# Fitting a nanobody to a charged and aromatic face of a DUF427 protein

The site on this bacterial DUF427 domain-containing protein posed a problem of mixed chemistry. Aromatic and aliphatic side chains lay among arginines and glutamates, so a binder had to cover greasy surface without stranding the neighbouring charges. All structures and outcomes here came from computation, with no experiment to confirm them.

Target sequence: MPRAIWNGRVIAESDDTVVVEGNHYFPRDAVRSEYLRASEKHTICVWKGRASYFSLQAEDERAEDAAWFYPKPFRPAARIGGRVAFGSGITIGE

Starting nanobody: QVQLVESGGGLVQVGGSLRLSCVVSGSTFDDGSVGWYRQAPGKRREMVADILSDGWPLYAGSVKGRFTISRDNAKKTSYLQMNNVKPEDTGVYYCRLINGKSYWGQGTQVTVSS

A model of the two together, with the target as the first chain:
Amino acid sequence: MPRAIWNGRVIAESDDTVVVEGNHYFPRDAVRSEYLRASEKHTICVWKGRASYFSLQAEDERAEDAAWFYPKPFRPAARIGGRVAFGSGITIGE
Amino acid sequence: QVQLVESGGGLVQVGGSLRLSCVVSGSTFDDGSVGWYRQAPGKRREMVADILSDGWPLYAGSVKGRFTISRDNAKKTSYLQMNNVKPEDTGVYYCRLINGKSYWGQGTQVTVSS
Repeated sequence: MPRAIWNGRVIAESDDTVVVEGNHYFPRDAVRSEYLRASEKHTICVWKGRASYFSLQAEDERAEDAAWFYPKPFRPAARIGGRVAFGSGITIGE
Repeated sequence: QVQLVESGGGLVQVGGSLRLSCVVSGSTFDDGSVGWYRQAPGKRREMVADILSDGWPLYAGSVKGRFTISRDNAKKTSYLQMNNVKPEDTGVYYCRLINGKSYWGQGTQVTVSS
């Protein structure tokens, strides 16, 4: 079962992830959203669409722009729509 | 010119309820995230809740299960329903719109009394 681990915390866990370009995209209900903070950062991918970013926050610990999702993905990426992926500093265990 | 106007603050007893509103003008509300932040005396401003452009709500752990954030895109308004309030919920509540950059309201005072 894929788990996203940040500083010893399991922040997401699901058997229902979609893997795209090596990133596990977790369903929203599998993410412990109390750790997420909306970010001003957005990026545009030519085939996935516009990504919205989150920072992670727990007590005094913070990881800037360490997670993202595609609220309105382009058709080729429809299967990751609304799912959350994790990047820098987050370990995916299975 | 982007303006955010909070309302609904005031005095509320412990265990009670209060509803805050934030009306946004001068910006594309529908594409932005709207959030509520609070600042108690002597403390830093902290996130309470955000509601993303597609309606996904996010909550700080301290308010999860007690507060509900919502948005009405037609009225360009976000609501924060505060239930089962506690003394630690006292503070100035600020509305924040993230749409390319952050825009802030002036704040509304919430005071929880026993």

Numbering is sequential along each chain, with no antibody scheme applied. In the starting model, CDR2 covered target L36, F54, F69 and V84 and paired with target R28, while CDR3 met target A38 and E40. Framework M47 lay against target R37, and framework K64 paired with target E34. Edits always refer to the binder.

## The rim and the hydrophobic patch

The first mutant was G32->A + N99->R + K101->R. Neither G32 nor N99 had a steady contact, and K101 only grazed target E40. With these edits the binder was predicted to bind more strongly, and it became the current lead. The contacts at these positions were essentially unchanged and did not explain the gain.

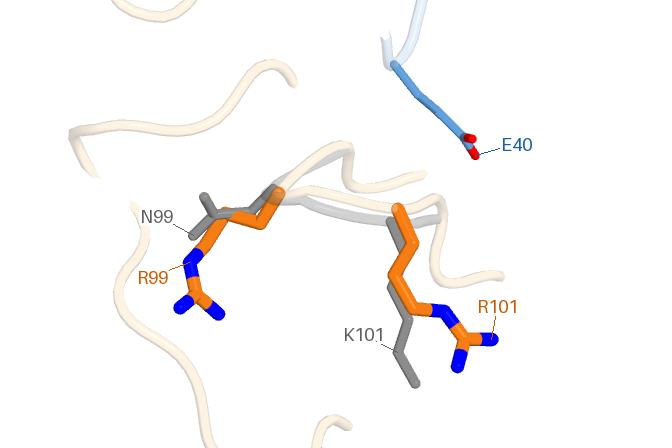
K101->R and N99->R near target E40, with old side chains gray, new ones orange and target residues blue. Here and below, any dashes link polar atoms that lie close in one sampled model; the discussion ignores those that don't recur across predictions.

In L52->F + Y59->H + G100->L, the old L52 had rested on target F54 and F69, Y59 had brushed target S33 and E34, and G100 had skimmed target E40. Predicted binding deteriorated sharply. F52 additionally reached target A38 and binder W56 picked up target F69, while H59 lost touch. The larger ring may have crowded the patch, though it was not tested alone.

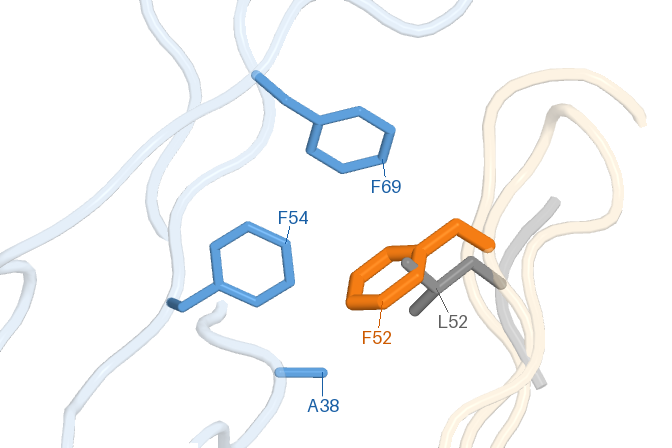
L52->F beside target A38, F54 and F69.

W56->F + R99->E + G100->L replaced a tryptophan spanning target R28, L36, F54 and V84, along with two residues making little or no contact. Introducing these edits lowered predicted binding. Of those partners F56 kept only R28, suggesting that the smaller ring could not cover the hydrophobic surface. A new salt bridge from binder D31 to target K72 did not make up the difference.

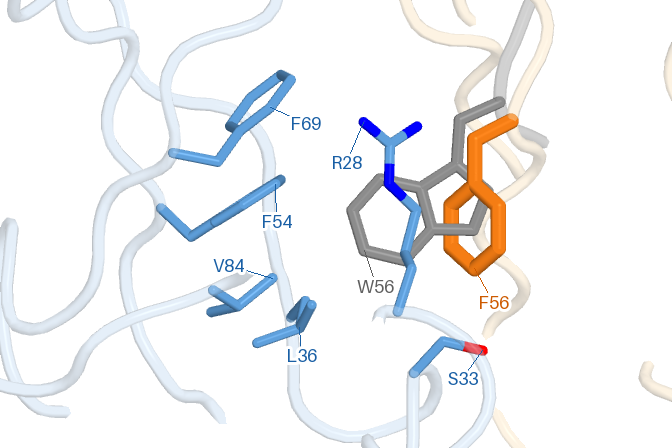
W56->F among target R28, L36, F54 and V84.

D54->L + L58->V + R96->V altered D54, which paired with target R28 and lay on target P71; L58, which sat on target L36 and F54; and R96, then only close to target A38 and E40. Modelled binding worsened greatly. L54 found target F54, F69 and G82 but held R28 only by a backbone hydrogen bond, V58 made glancing contacts, and V96 none. The new greasy contacts apparently could not replace the charge pair and the longer leucine at 58.

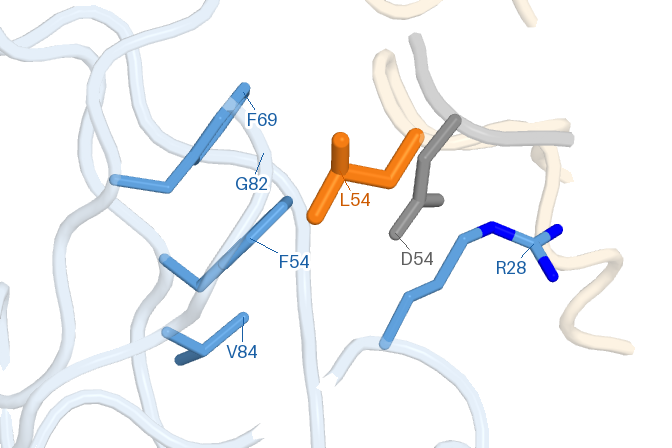
L54 from D54->L near target R28, F54, F69 and G82, with the old binder laid onto the new pose.

## CDR2 against target R28, F54 and F69

L52->T + R99->N changed the leucine on target F54 and F69 and returned the non-contacting position 99 to asparagine. This mutant was predicted to bind more strongly and became the current lead. T52 kept both aromatic partners, binder W56 added target V31, and binder D31 paired with target K72. A compact residue at 52 may have let the loop settle, but the two edits could not be separated.

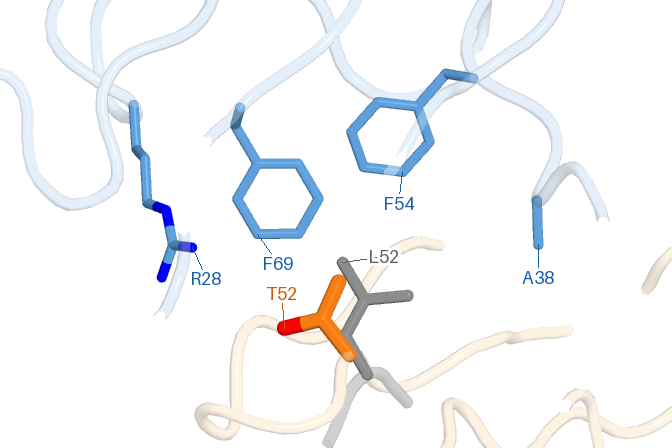
L52->T beside target F54 and F69.

Before T52->F + I98->V + R101->K, T52 met the same phenylalanines, I98 lay along target A38, S39 and E40, and R101 grazed E40. Computed binding deteriorated badly. F52 again reached target A38, W56 traded target V31 for F69, and V98 retained only E40. Despite new hydrogen bonds to target R50, bulk at 52 and lost reach at 98 were plausible costs.

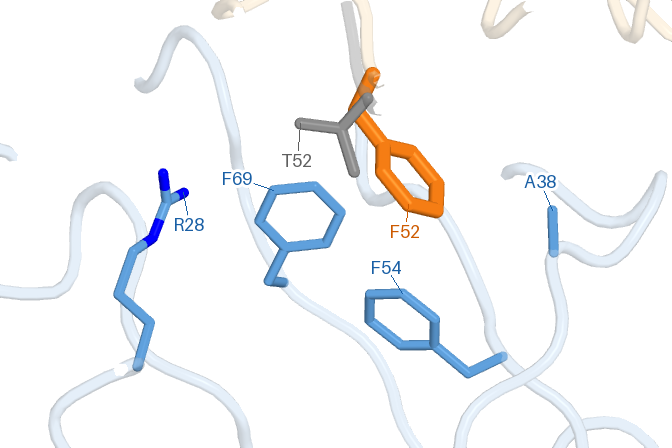
T52->F against target A38, F54 and F69.

D30->S + S53->P + W56->F involved a non-contacting aspartate, a serine just touching target P71, and the tryptophan covering the hydrophobic patch. These edits lowered predicted binding drastically. No reliable pose emerged, so I could only suspect the smaller ring or proline's constraint on the loop.

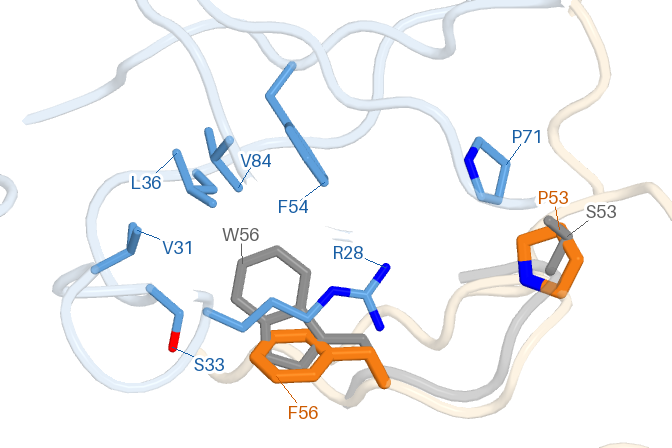
W56->F and S53->P laid onto the earlier pose, near target R28, L36, F54 and P71.

D54->V + R96->F + S102->Y replaced the salt-bridge partners of target R28 and E40, plus a serine hydrogen-bonded to E40 through both backbone and side chain. Predicted binding worsened greatly. The pose shifted: V54 lay on target F69 and P71, F96 had no steady partner, and Y102 bonded to target R62. The lost polar pairs had probably helped fix the binder's orientation.

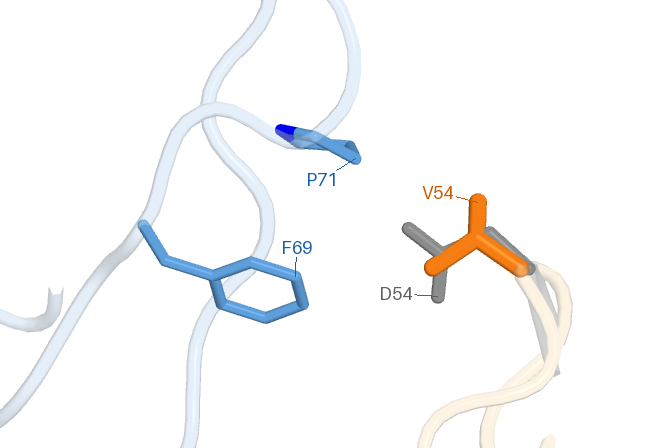
D54->V near target F69 and P71, with the old binder laid onto the new pose.

T52->L + S53->P + W56->F reworked the CDR2 residues facing target F54 and F69, target P71, and the patch around target L36. The mutant was expected to bind far less strongly. It could not be placed with confidence. Leucine had worked at 52 before, which pointed toward the other two edits.

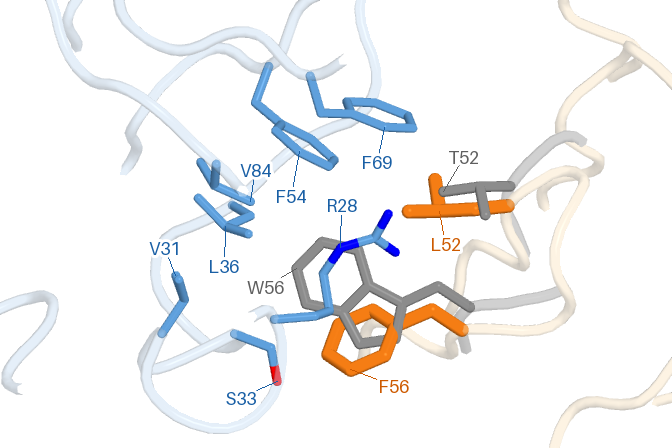
W56->F and T52->L near target L36, F54, F69 and V84.

## The target strand from L36 toward E40

In D54->I + R101->N + S102->T, D54 had paired with target R28, R101 had brushed target E40, and S102 had hydrogen-bonded to it. Predicted binding deteriorated severely. The pose was uncertain; isoleucine cannot balance arginine's charge, and threonine's extra methyl may have disturbed the bonds to E40.

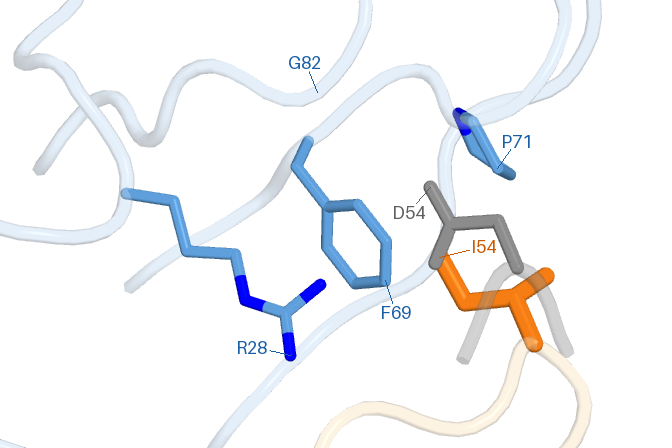
D54->I near target R28, F69 and P71.

L58->G + R96->N + G100->T removed the leucine on target L36 and F54, the arginine paired with target E40, and a glycine at the rim. Introducing them cut modelled binding steeply. No trustworthy complex resulted, perhaps because hydrophobic cover and a salt bridge were given up together.

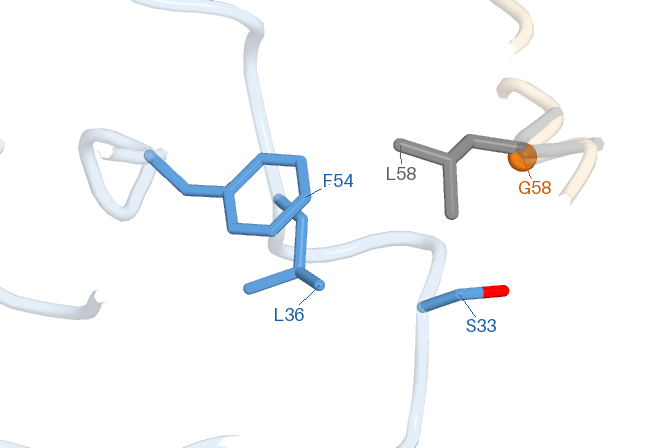
L58->G laid onto the earlier pose, by target S33, L36 and F54.

S33->M + D54->T + I98->V changed a serine skimming target A38, the aspartate paired with target R28, and the isoleucine along target A38 to E40. Computed binding worsened markedly. M33 settled on target A38 and F54, but T54 kept only P71 and V98 only E40. The added packing seemingly did not repay those losses.

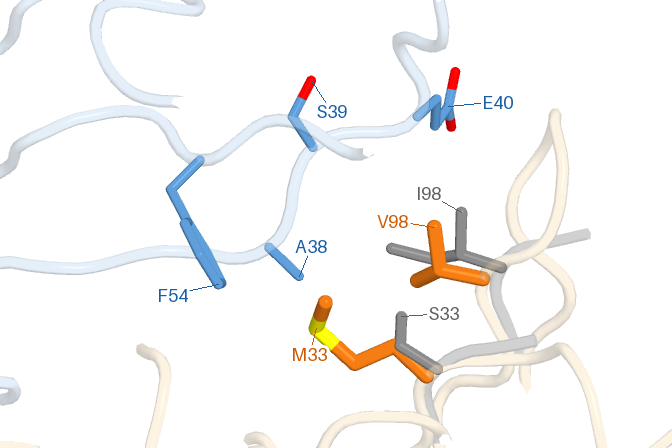
I98->V and S33->M beside target A38, S39, E40 and F54.

For D50->L + I98->Y + G100->I, the old D50 had been just within reach of target A38, I98 had lain on target A38 to E40, and G100 had grazed E40. The mutant was predicted to bind far less strongly. Its placement was unreliable, though crowding from three larger side chains seemed possible.

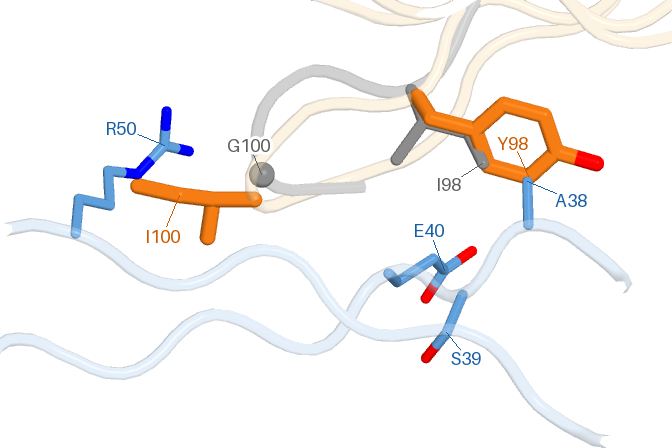
I98->Y and G100->I laid onto the earlier pose, near target A38, S39, E40 and R50.

G100->A + R101->K altered two residues that only brushed target E40. Predicted binding held steady, and the current lead stayed. A100 also came near target H42, and binder N99 hydrogen-bonded to target R50. This rim appeared to tolerate conservative changes.

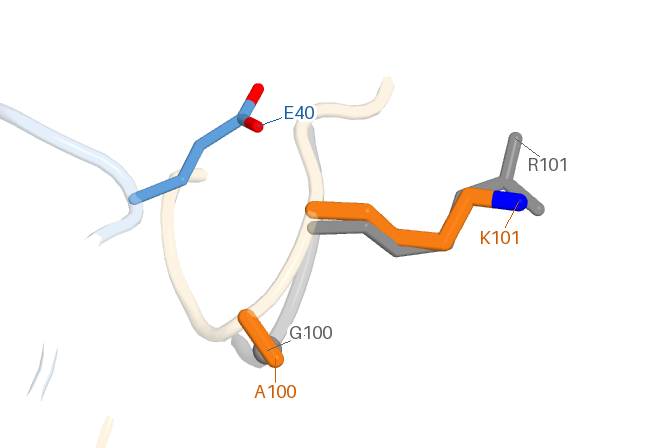
G100->A and R101->K near target E40.

D31->F + T52->I + S102->D replaced the partners of target K72, target F54 and F69, and target E40, respectively. These edits lowered predicted binding heavily. No dependable pose was found. F31 could not form a salt bridge, and D102 would probably have repelled E40.

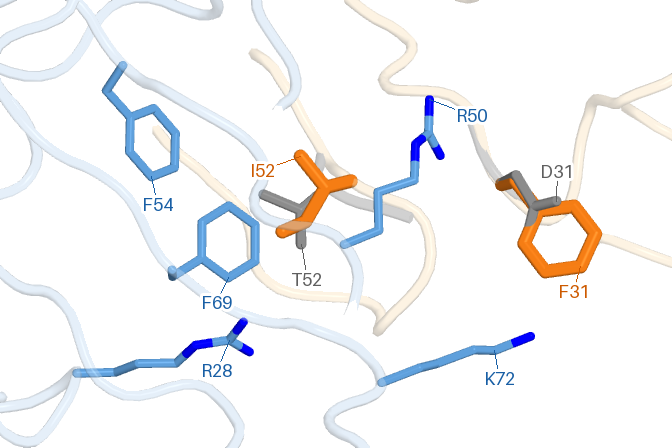
T52->I and D31->F laid onto the earlier pose, near target F54, F69 and K72.

## The CDR2 flank near target S33 and L36

D54->T + L58->F + R96->A took away the charges facing target R28 and E40 and enlarged the leucine on target L36 and F54. Modelled binding worsened greatly. The binder had no convincing placement, and losing both salt bridges was one likely cause.

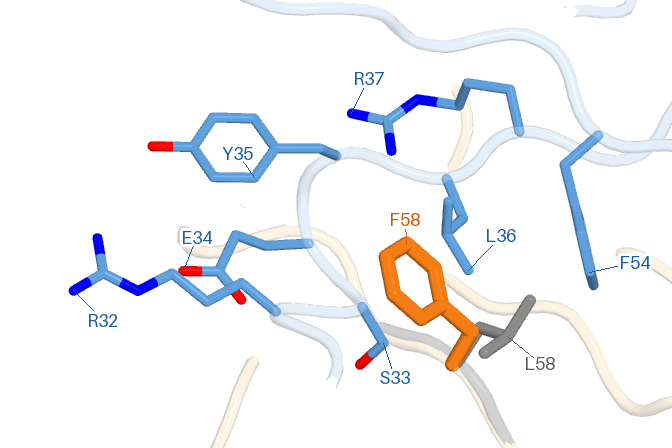
L58->F laid onto the earlier pose, by target S33, L36 and F54.

L58->F + Y59->T + R96->K changed that same leucine, the tyrosine brushing target S33 and E34, and the arginine paired with target E40. The mutant was expected to bind much less strongly. Its pose was unresolved even with a positive charge kept at 96, raising suspicion about the CDR2 edits.

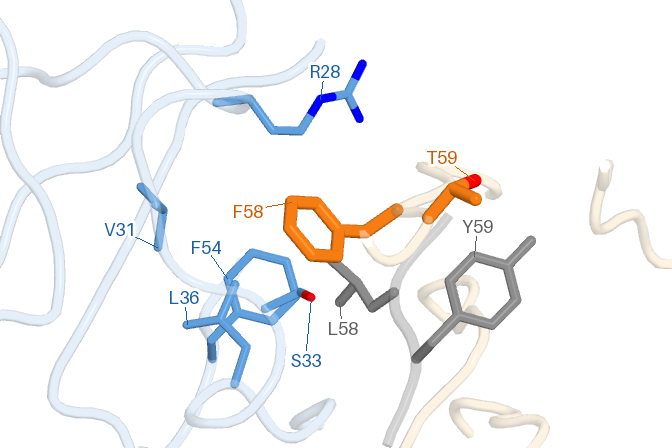
L58->F and Y59->T near target S33, L36 and F54.

L58->F + Y59->T + I98->V combined those two CDR2 edits with a shortening of the isoleucine on target A38 to E40. Predicted binding deteriorated steeply, again without a credible pose. Phenylalanine at 58 was common to three such mutants and may have been too bulky, but it was never isolated.

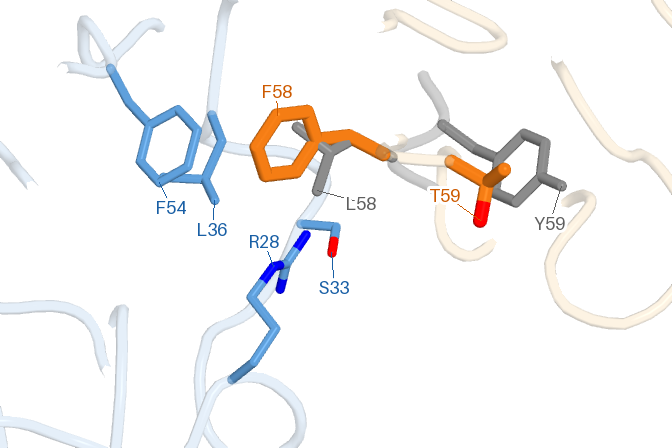
L58->F and Y59->T by target R28, S33, L36 and F54.

Y59->Q + G100->A + R101->K changed light contacts with target S33 and E34 at position 59, and with target E40 at the other two. Introducing these edits raised predicted binding, giving a new current lead. Q59 still only grazed its neighbours, binder D50 now packed against target A38 and bonded to its backbone, and N99 bonded to target R50. Since G100->A + R101->K alone had been neutral, the glutamine made the difference in this background, perhaps by letting CDR2 seat more closely.

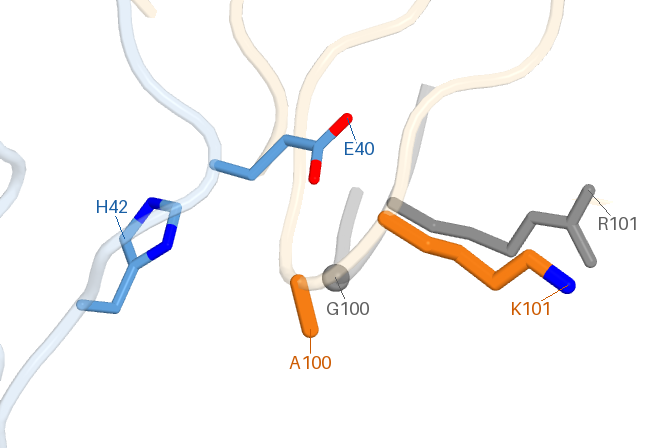
G100->A and R101->K beside target E40 and H42.

## What this target wants

That last mutant was the best overall, with a confidently modelled interface and predicted binding far above the start. Its net edits were G32->A + L52->T + Y59->Q + G100->A.

Final nanobody: QVQLVESGGGLVQVGGSLRLSCVVSGSTFDDASVGWYRQAPGKRREMVADITSDGWPLQAGSVKGRFTISRDNAKKTSYLQMNNVKPEDTGVYYCRLINAKSYWGQGTQVTVSS

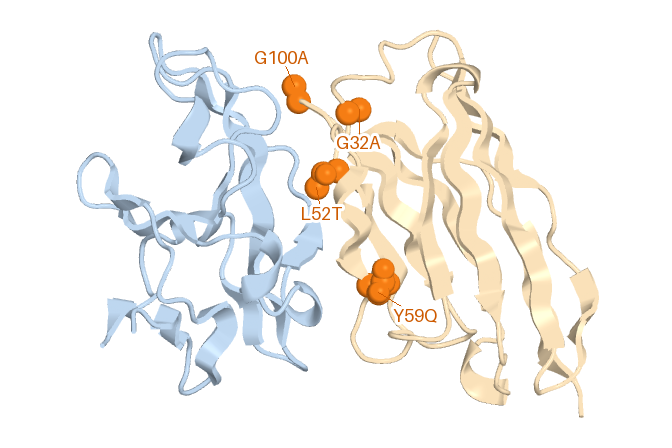
The final complex, with the target pale blue, the binder pale orange and side chains that differ from the start as orange spheres.

The predictions favored a closely fitted hydrophobic centre: tryptophan at binder 56 across target R28, V31, L36, F54 and V84, leucine at 58 on target L36 and F54, compact threonine at 52 on target F54 and F69, and isoleucine at 98 along target A38 to E40.

Around it they favored matched polar partners: binder D54 for target R28, R96 and S102 for target E40, D50 for the backbone of target A38, and N99 for target R50. Framework R44 and K64 paired with target D60 and E34, and M47 covered target R37. At the rim, glutamine suited 59, and alanine was tolerated at 100.

Mutants fared poorly in the predictions when they neutralised 54, replaced R96 or S102, put phenylalanine at 52 or 58, or shrank 56, 58 or 98. Those edits always came with others, so each warning remained an inference, but extra hydrophobic contact never rescued a design that had given up the salt bridge to target R28.